Designing a minibinder against a DUF2958 protein

The target is a bacterial DUF2958 domain-containing protein. Its binding site spans strands, loops and a helical stretch, combining a largely hydrophobic patch with several charged residues.

Target sequence: MKMLLDEQRAQLVRNHENNYEYEDYTPVVKLFVCVGGNATWLLTELDPDSNIAFGLCDLGLGFPEVGSVDLTELEEAMGWRLERDRHWTATQTLSEYASAARAARMIVA

The starting design, a helical minibinder of 89 residues: GVMEEAERLLDEIEELMKEVDSDELEATFGAPLLKYHMIKLAMKDVRRGVERALSPEEVKPRAERYLGLLEEFLERVERYVEEERRRRQ

The binder's third helix lays Leu34, Met38 and Leu41 across the site, with Asp45 and Arg48 hydrogen bonding to target Ser68. Its fourth helix meets the target loop bearing Leu61 and Phe63. Binder Glu26, Lys44 and Arg62 form salt bridges with target Arg81, Glu73 and Glu65, respectively.

All structures and binding effects here are a prediction model's presumably sensible guesses, not measurements. Each candidate edits the current lead, the best binder so far, which is initially the starting design.

1. What do Leu41Phe and Arg48Asn, both on the third helix, do to the design? Predicted binding is weaker, so the current lead stays. Leu41 rests against target Glu73 and Leu74, while Arg48 reaches target Ile52 and Ser68. The candidate has no reliable placement, so its new contacts are unknown. The rigid ring may fit poorly, or asparagine may be too short to keep arginine's hydrogen bonds.

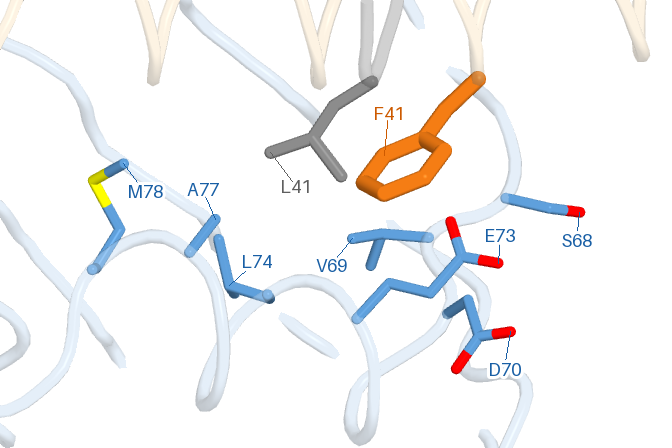
Leu41Phe, with the old side chain gray, the new one orange, and target residues including Glu73, Leu74 and Met78 blue. In every panel, a dashed line is a polar contact in that particular model; the description keeps to bonds found in a majority of the models.

2. How does the third helix respond to the larger side chains of Leu34Phe and Ala42Leu? The calculation disfavors the pair, and it is dropped. Leu34 lies against target Gly36, Met78 and Arg81, and Ala42 just grazes target Leu59. No dependable complex emerges, but extra bulk at either position could hold the helix away from the surface.

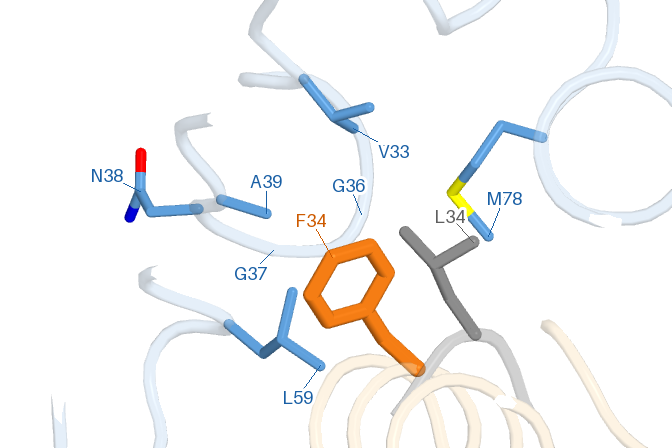
Leu34Phe beside target Val33, Gly36, Ala39, Leu59 and Met78.

3. What happens with Met38Val and Asp45His? Predicted binding is far weaker, and neither edit is kept. Met38 reaches among target Val33, Ala39, Leu59 and Met78, while Asp45 lies over target Gly67 and hydrogen bonds to Ser68. The new arrangement is uncertain. Short, branched valine probably cannot fill methionine's space, and histidine may not reproduce aspartate's bonds.

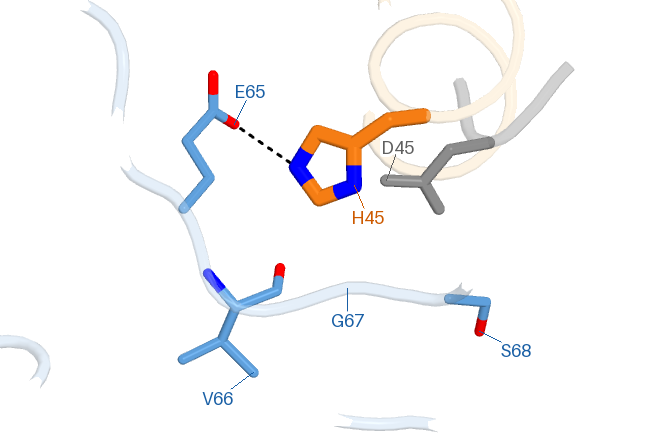
Asp45His beside target Glu65, Val66, Gly67 and Ser68.

4. Does it matter if His37Phe and Arg65Met make the third and fourth helices more hydrophobic? Predicted binding is about the same, so the current lead stands. His37 only brushes target Ala77 and Met78, whereas phenylalanine settles against that alanine. Met65 keeps arginine's contact with target Phe63 and adds target Leu61. These extra contacts bring no evident net benefit.

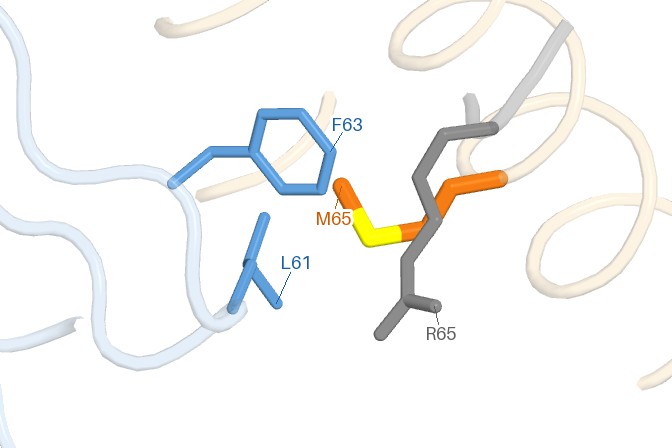
Arg65Met with target Leu61 and Phe63.

5. What comes of shortening two side chains through Glu26Asp and Leu41Ala? This candidate is strongly disfavored by the calculation and set aside. Glu26, on the second helix, pairs with target Arg81, and Leu41 meets target Glu73 and Leu74. With no trustworthy structure, the cause is a guess: alanine may leave a gap against the target helix, and aspartate has less reach for a salt bridge.

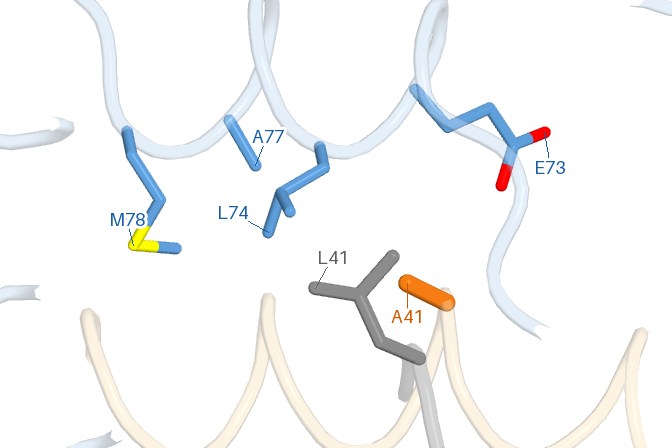
Leu41Ala facing target Glu73, Leu74, Ala77 and Met78.

6. How do Leu41Ile and Asp45Met compare with the current lead? They leave predicted binding essentially unchanged and are not adopted here. Binder position 41 switches from target Glu73 and Leu74 to Leu59. Met45 gives up the hydrogen bonds to target Ser68 and lies against target Cys57 and Gly67. Elsewhere, binder Met38 gains target Trp41, while binder Arg48 loses a hydrogen bond. New nonpolar contact seems to roughly offset lost polar bonding.

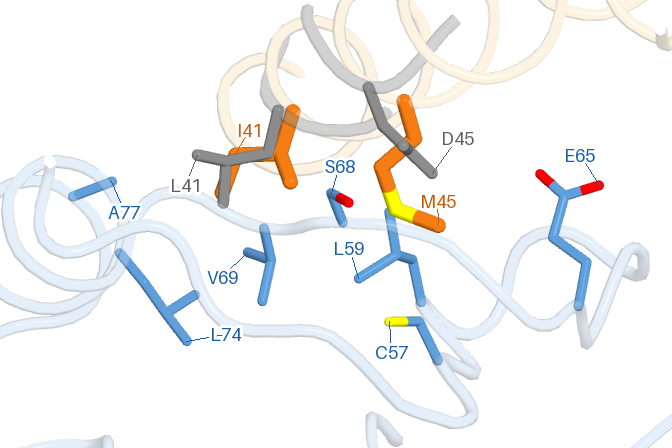
Asp45Met and Leu41Ile with target Cys57, Leu59, Ser68 and Leu74.

7. What about Leu34Ile together with Arg48Asn? The calculation disfavors them, and the current lead is retained. Leu34's contacts with target Gly36, Met78 and Arg81 are at stake, as are Arg48's bonds to target Ser68, and the model cannot say what replaces them. Both candidates with Arg48Asn fall behind, hinting that arginine's length matters, though that edit never appears alone.

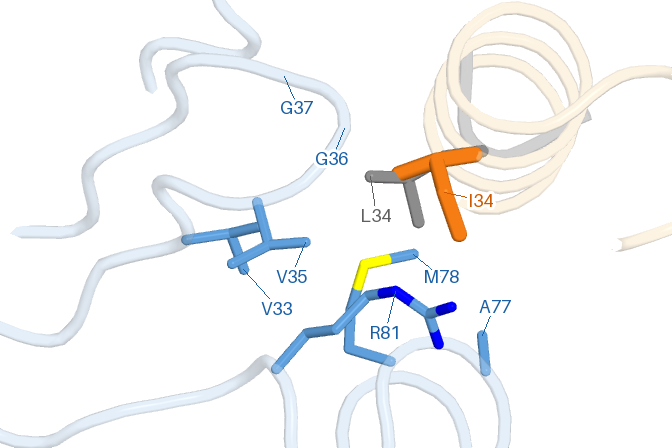
Leu34Ile near target Val33, Gly36, Met78 and Arg81.

8. How do the aromatic edits Met38Phe and Arg52Tyr fare on the third helix? Predicted binding becomes much weaker, and both are discarded. Arg52 has no lasting target contact, while Met38 is nestled between target Val33, Ala39, Leu59 and Met78. Although the candidate cannot be placed with confidence, a stiff ring in a space suited to a flexible chain seems the likelier cause.

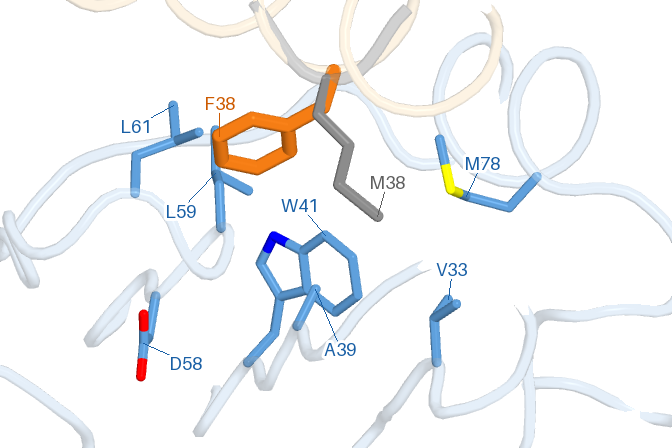
Met38Phe, overlaid on the earlier design's pose, with target Val33, Ala39, Trp41, Leu59 and Met78.

9. What follows when Glu26Arg and Leu41Lys add positive charge? The pair is heavily disfavored by the calculation and goes no further. Glu26 normally pairs with target Arg81, which an arginine would be expected to repel. Lysine also brings a charge to where Leu41 meets target Leu74. Either could matter, but no settled binding geometry is available to check.

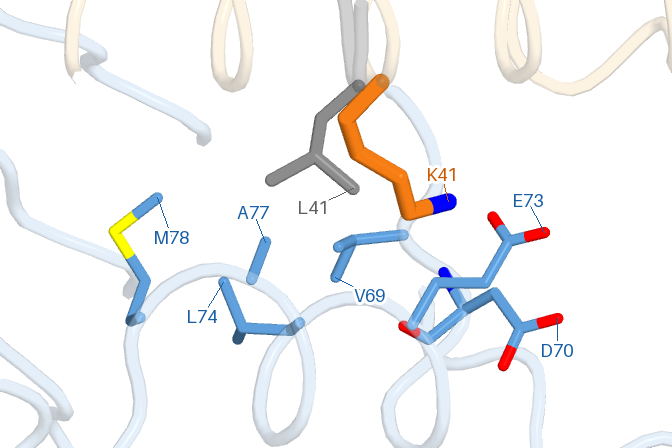
Leu41Lys, overlaid on the earlier design's pose, near target Asp70, Glu73, Leu74 and Met78.

10. Where do Ala31Thr and Met38Tyr take the design? Toward far weaker predicted binding, so the starting design remains the current lead. Ala31, early in the third helix, sits against target Gly36, where threonine might crowd the loop. Tyrosine would push a ring and a hydroxyl into Met38's hydrophobic surroundings. The new contacts are unresolved, but every candidate replacing Met38 drops sharply, suggesting a particular need for methionine.

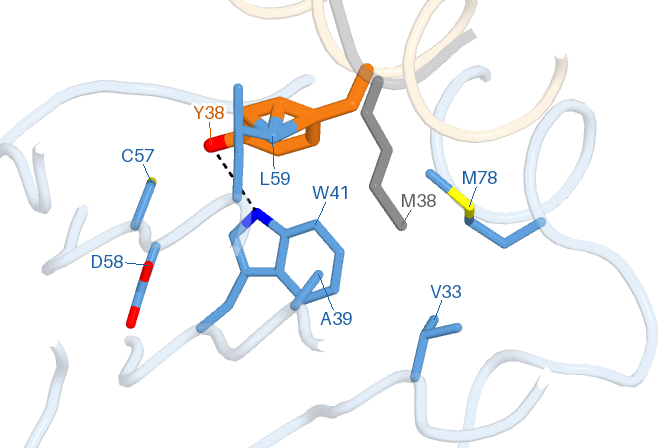
Met38Tyr among target Val33, Ala39, Trp41, Leu59 and Met78.

11. What is the effect of His37Leu and Val50Ala on the third helix? Predicted binding is stronger, and this candidate becomes the current lead. Where histidine skims target Ala77 and Met78, leucine sits firmly against the methionine, a good nonpolar match. Binder Ile39 also gains target Leu61, while binder Leu34 loses target Met78. Position 50 has no steady target contact either way, but alanine favors helices more than valine does, so both edits may contribute.

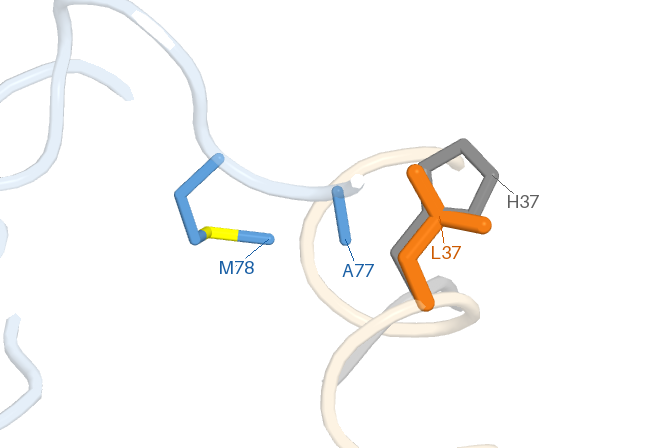
His37Leu beside target Ala77 and Met78.

12. What if Tyr66Val and Leu70Ala trim the fourth helix? The calculation favors this candidate, and both edits carry forward. Tyr66 only lightly touches target Leu59 and Leu61, and neither Val66 nor either residue at binder position 70 holds a target contact. Elsewhere, binder Leu34 regains target Met78 and binder Met38 gains target Leu61, while the salt bridge to target Arg81 is lost. The helices may settle differently, but the contacts do not clearly explain the gain.

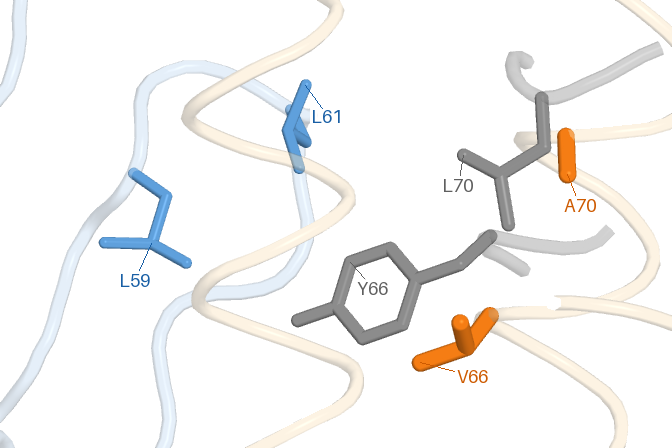
Tyr66Val and Leu70Ala with target Leu59 and Leu61.

13. How do Leu41Tyr and Lys44Glu play out opposite the target helix? Predicted binding is weaker, leaving the current lead in place. Leu41 now only grazes target Leu59, Glu73, Leu74 and Met78, whereas tyrosine reaches target Val69 and Asp70 and hydrogen bonds to Glu73. Glu44 loses lysine's salt bridge to that glutamate and may repel it. The binder shifts, and its Leu37 leaves target Ala77 and Met78, losses that plausibly outweigh the new bond.

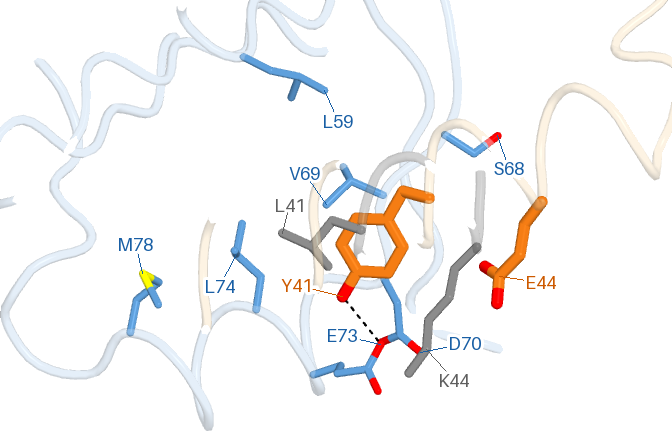
Leu41Tyr and Lys44Glu with target Val69, Asp70, Glu73 and Leu74.

14. And what of Leu41His and Lys44Arg at the same positions? These are also disfavored by the calculation and left behind. Histidine exchanges leucine's light contacts for target Val69, Asp70 and a hydrogen bond to Glu73. Arg44 keeps its positive charge but leaves target Glu73 for Ile52 and Ser68. Again the binder moves, and its Leu34 and Leu37 lose contacts. A polar ring at position 41 may draw the helix out of its preferred seat.

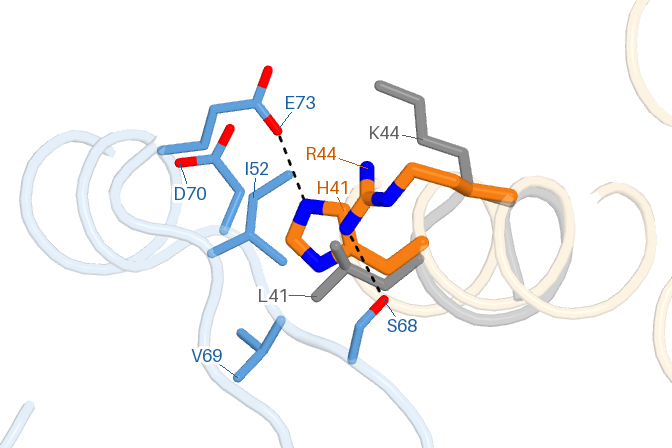
Leu41His and Lys44Arg, with the old binder overlaid on the new pose, near target Ile52, Ser68, Asp70 and Glu73.

15. What results from pairing Glu12Arg with Asp45Met? Stronger predicted binding makes this the current lead. Position 12, on the first helix, has no stable target contact before or after. Met45 trades aspartate's hydrogen bonds to target Ser68 for contact with target Cys57, and binder Lys35 regains target Leu61. Methionine may suit this strand surface by sparing the cost of partly burying a charge, though Arg12 could also help through helix stability or overall charge.

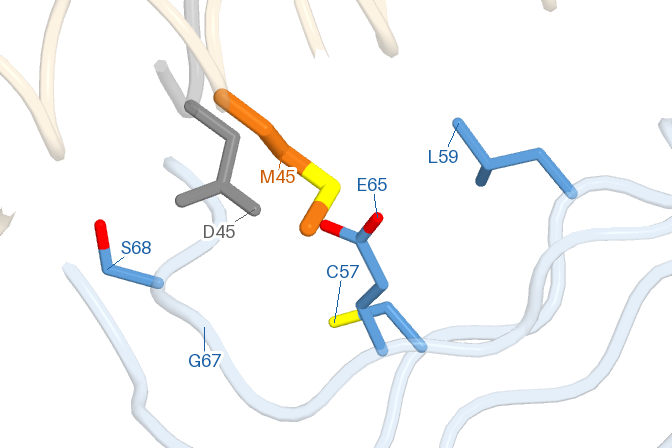
Asp45Met beside target Cys57, Leu59, Gly67 and Ser68.

16. How does Leu41Ile do alongside Val66Tyr, which restores the starting tyrosine? The pair is favored by the calculation and joins the current lead. Isoleucine makes solid contact with target Leu59, which leucine only brushes. Unlike valine, Tyr66 lies against target Leu61 and Phe63, and binder Met38 gains target Trp41, although some other contacts with that loop fade. Removing this tyrosine was part of a favored candidate and Leu41Ile part of a neutral one, so their value may depend on the surrounding edits.

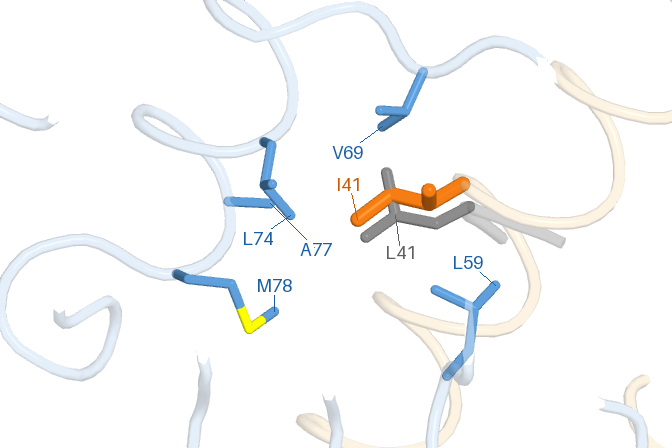
Leu41Ile with target Leu59, Val69, Leu74 and Met78.

17. What changes with Leu34Ile and Ile41Arg? Predicted binding is far weaker, so neither is retained. In the current lead, Leu34 meets target Gly36 and Arg81, and Ile41 meets target Leu59. The candidate's position on the target is unclear. Arginine probably puts a charge where a nonpolar group is needed, echoing the lysine candidate, and isoleucine's branching at position 34 may add to the cost.

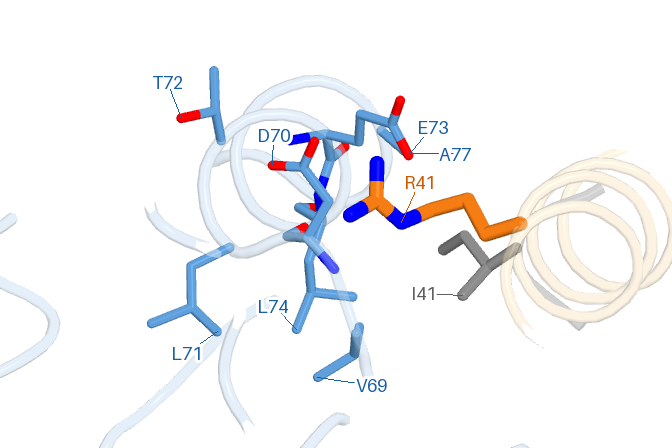
Ile41Arg, overlaid on the earlier design's pose, near target Val69, Asp70, Glu73 and Leu74.

18. What do two aspartates, from Glu26Asp and Met45Asp, bring? The calculation strongly disfavors them, and the current lead holds. Asp26 preserves the salt bridge with target Arg81. Asp45 touches target Ser68 without its earlier hydrogen bonds and gives up methionine's contacts with target Cys57 and Gly67. Binder Met38 and Ile41 also lose target Val33 and Leu59, respectively. This points toward position 45, although the two edits are not separated.

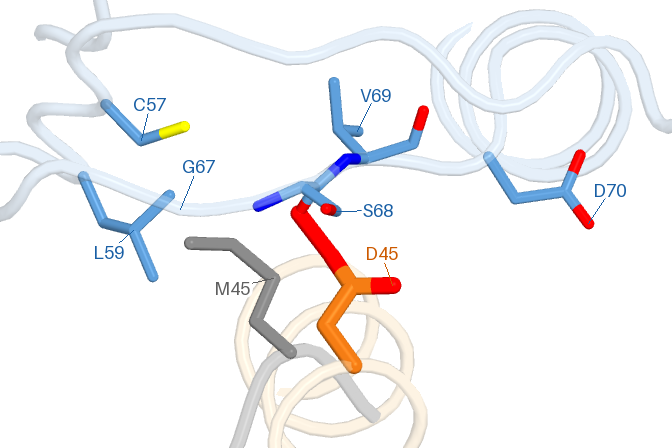
Met45Asp with target Cys57, Leu59, Gly67 and Ser68.

The best design overall is candidate 16, with a confidently modelled interface and far stronger predicted binding than the start. It carries Glu12Arg, His37Leu, Leu41Ile, Asp45Met, Val50Ala and Leu70Ala.

Final sequence: GVMEEAERLLDRIEELMKEVDSDELEATFGAPLLKYLMIKIAMKMVRRGAERALSPEEVKPRAERYLGLAEEFLERVERYVEEERRRRQ

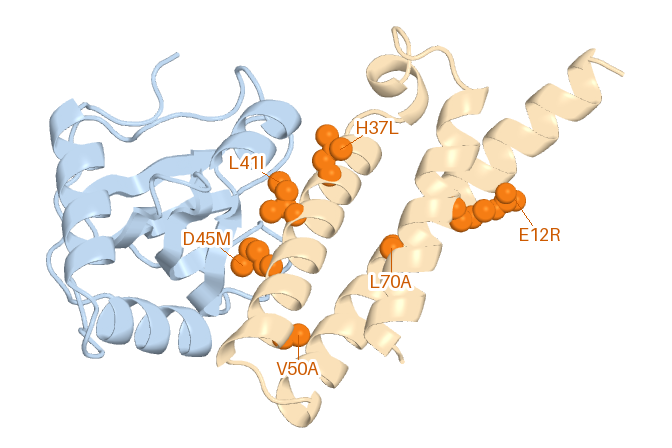
The final complex, with the target pale blue, the binder pale orange, and side chains that differ from the start as orange spheres.

Against this target, the predictions favor a helix presenting nonpolar, nonaromatic side chains, though paired edits make each position's role an inference. Binder Met38 is central, reaching target Val33, Ala39, Trp41, Leu59, Leu61 and Met78. Around it, the favored binder has Leu34 by target Gly36, Leu37 on target Met78, Ile41 on target Leu59 and Met45 over target Cys57. On the fourth helix, Tyr66 and Arg65 cover the target loop around Phe63.

At the rim, the favored design keeps an acid at binder position 26 for target Arg81, Lys44 for target Glu73, Arg62 for target Glu65, and the long Arg48 for the backbone of target Ser68. The predictions argue against valine or rings at binder position 38, tiny, positively charged or aromatic residues at 41, phenylalanine or isoleucine at 34, and asparagine at 48. They also discourage a return to aspartate at 45, or new hydrogen bonds that come at the expense of the hydrophobic fit.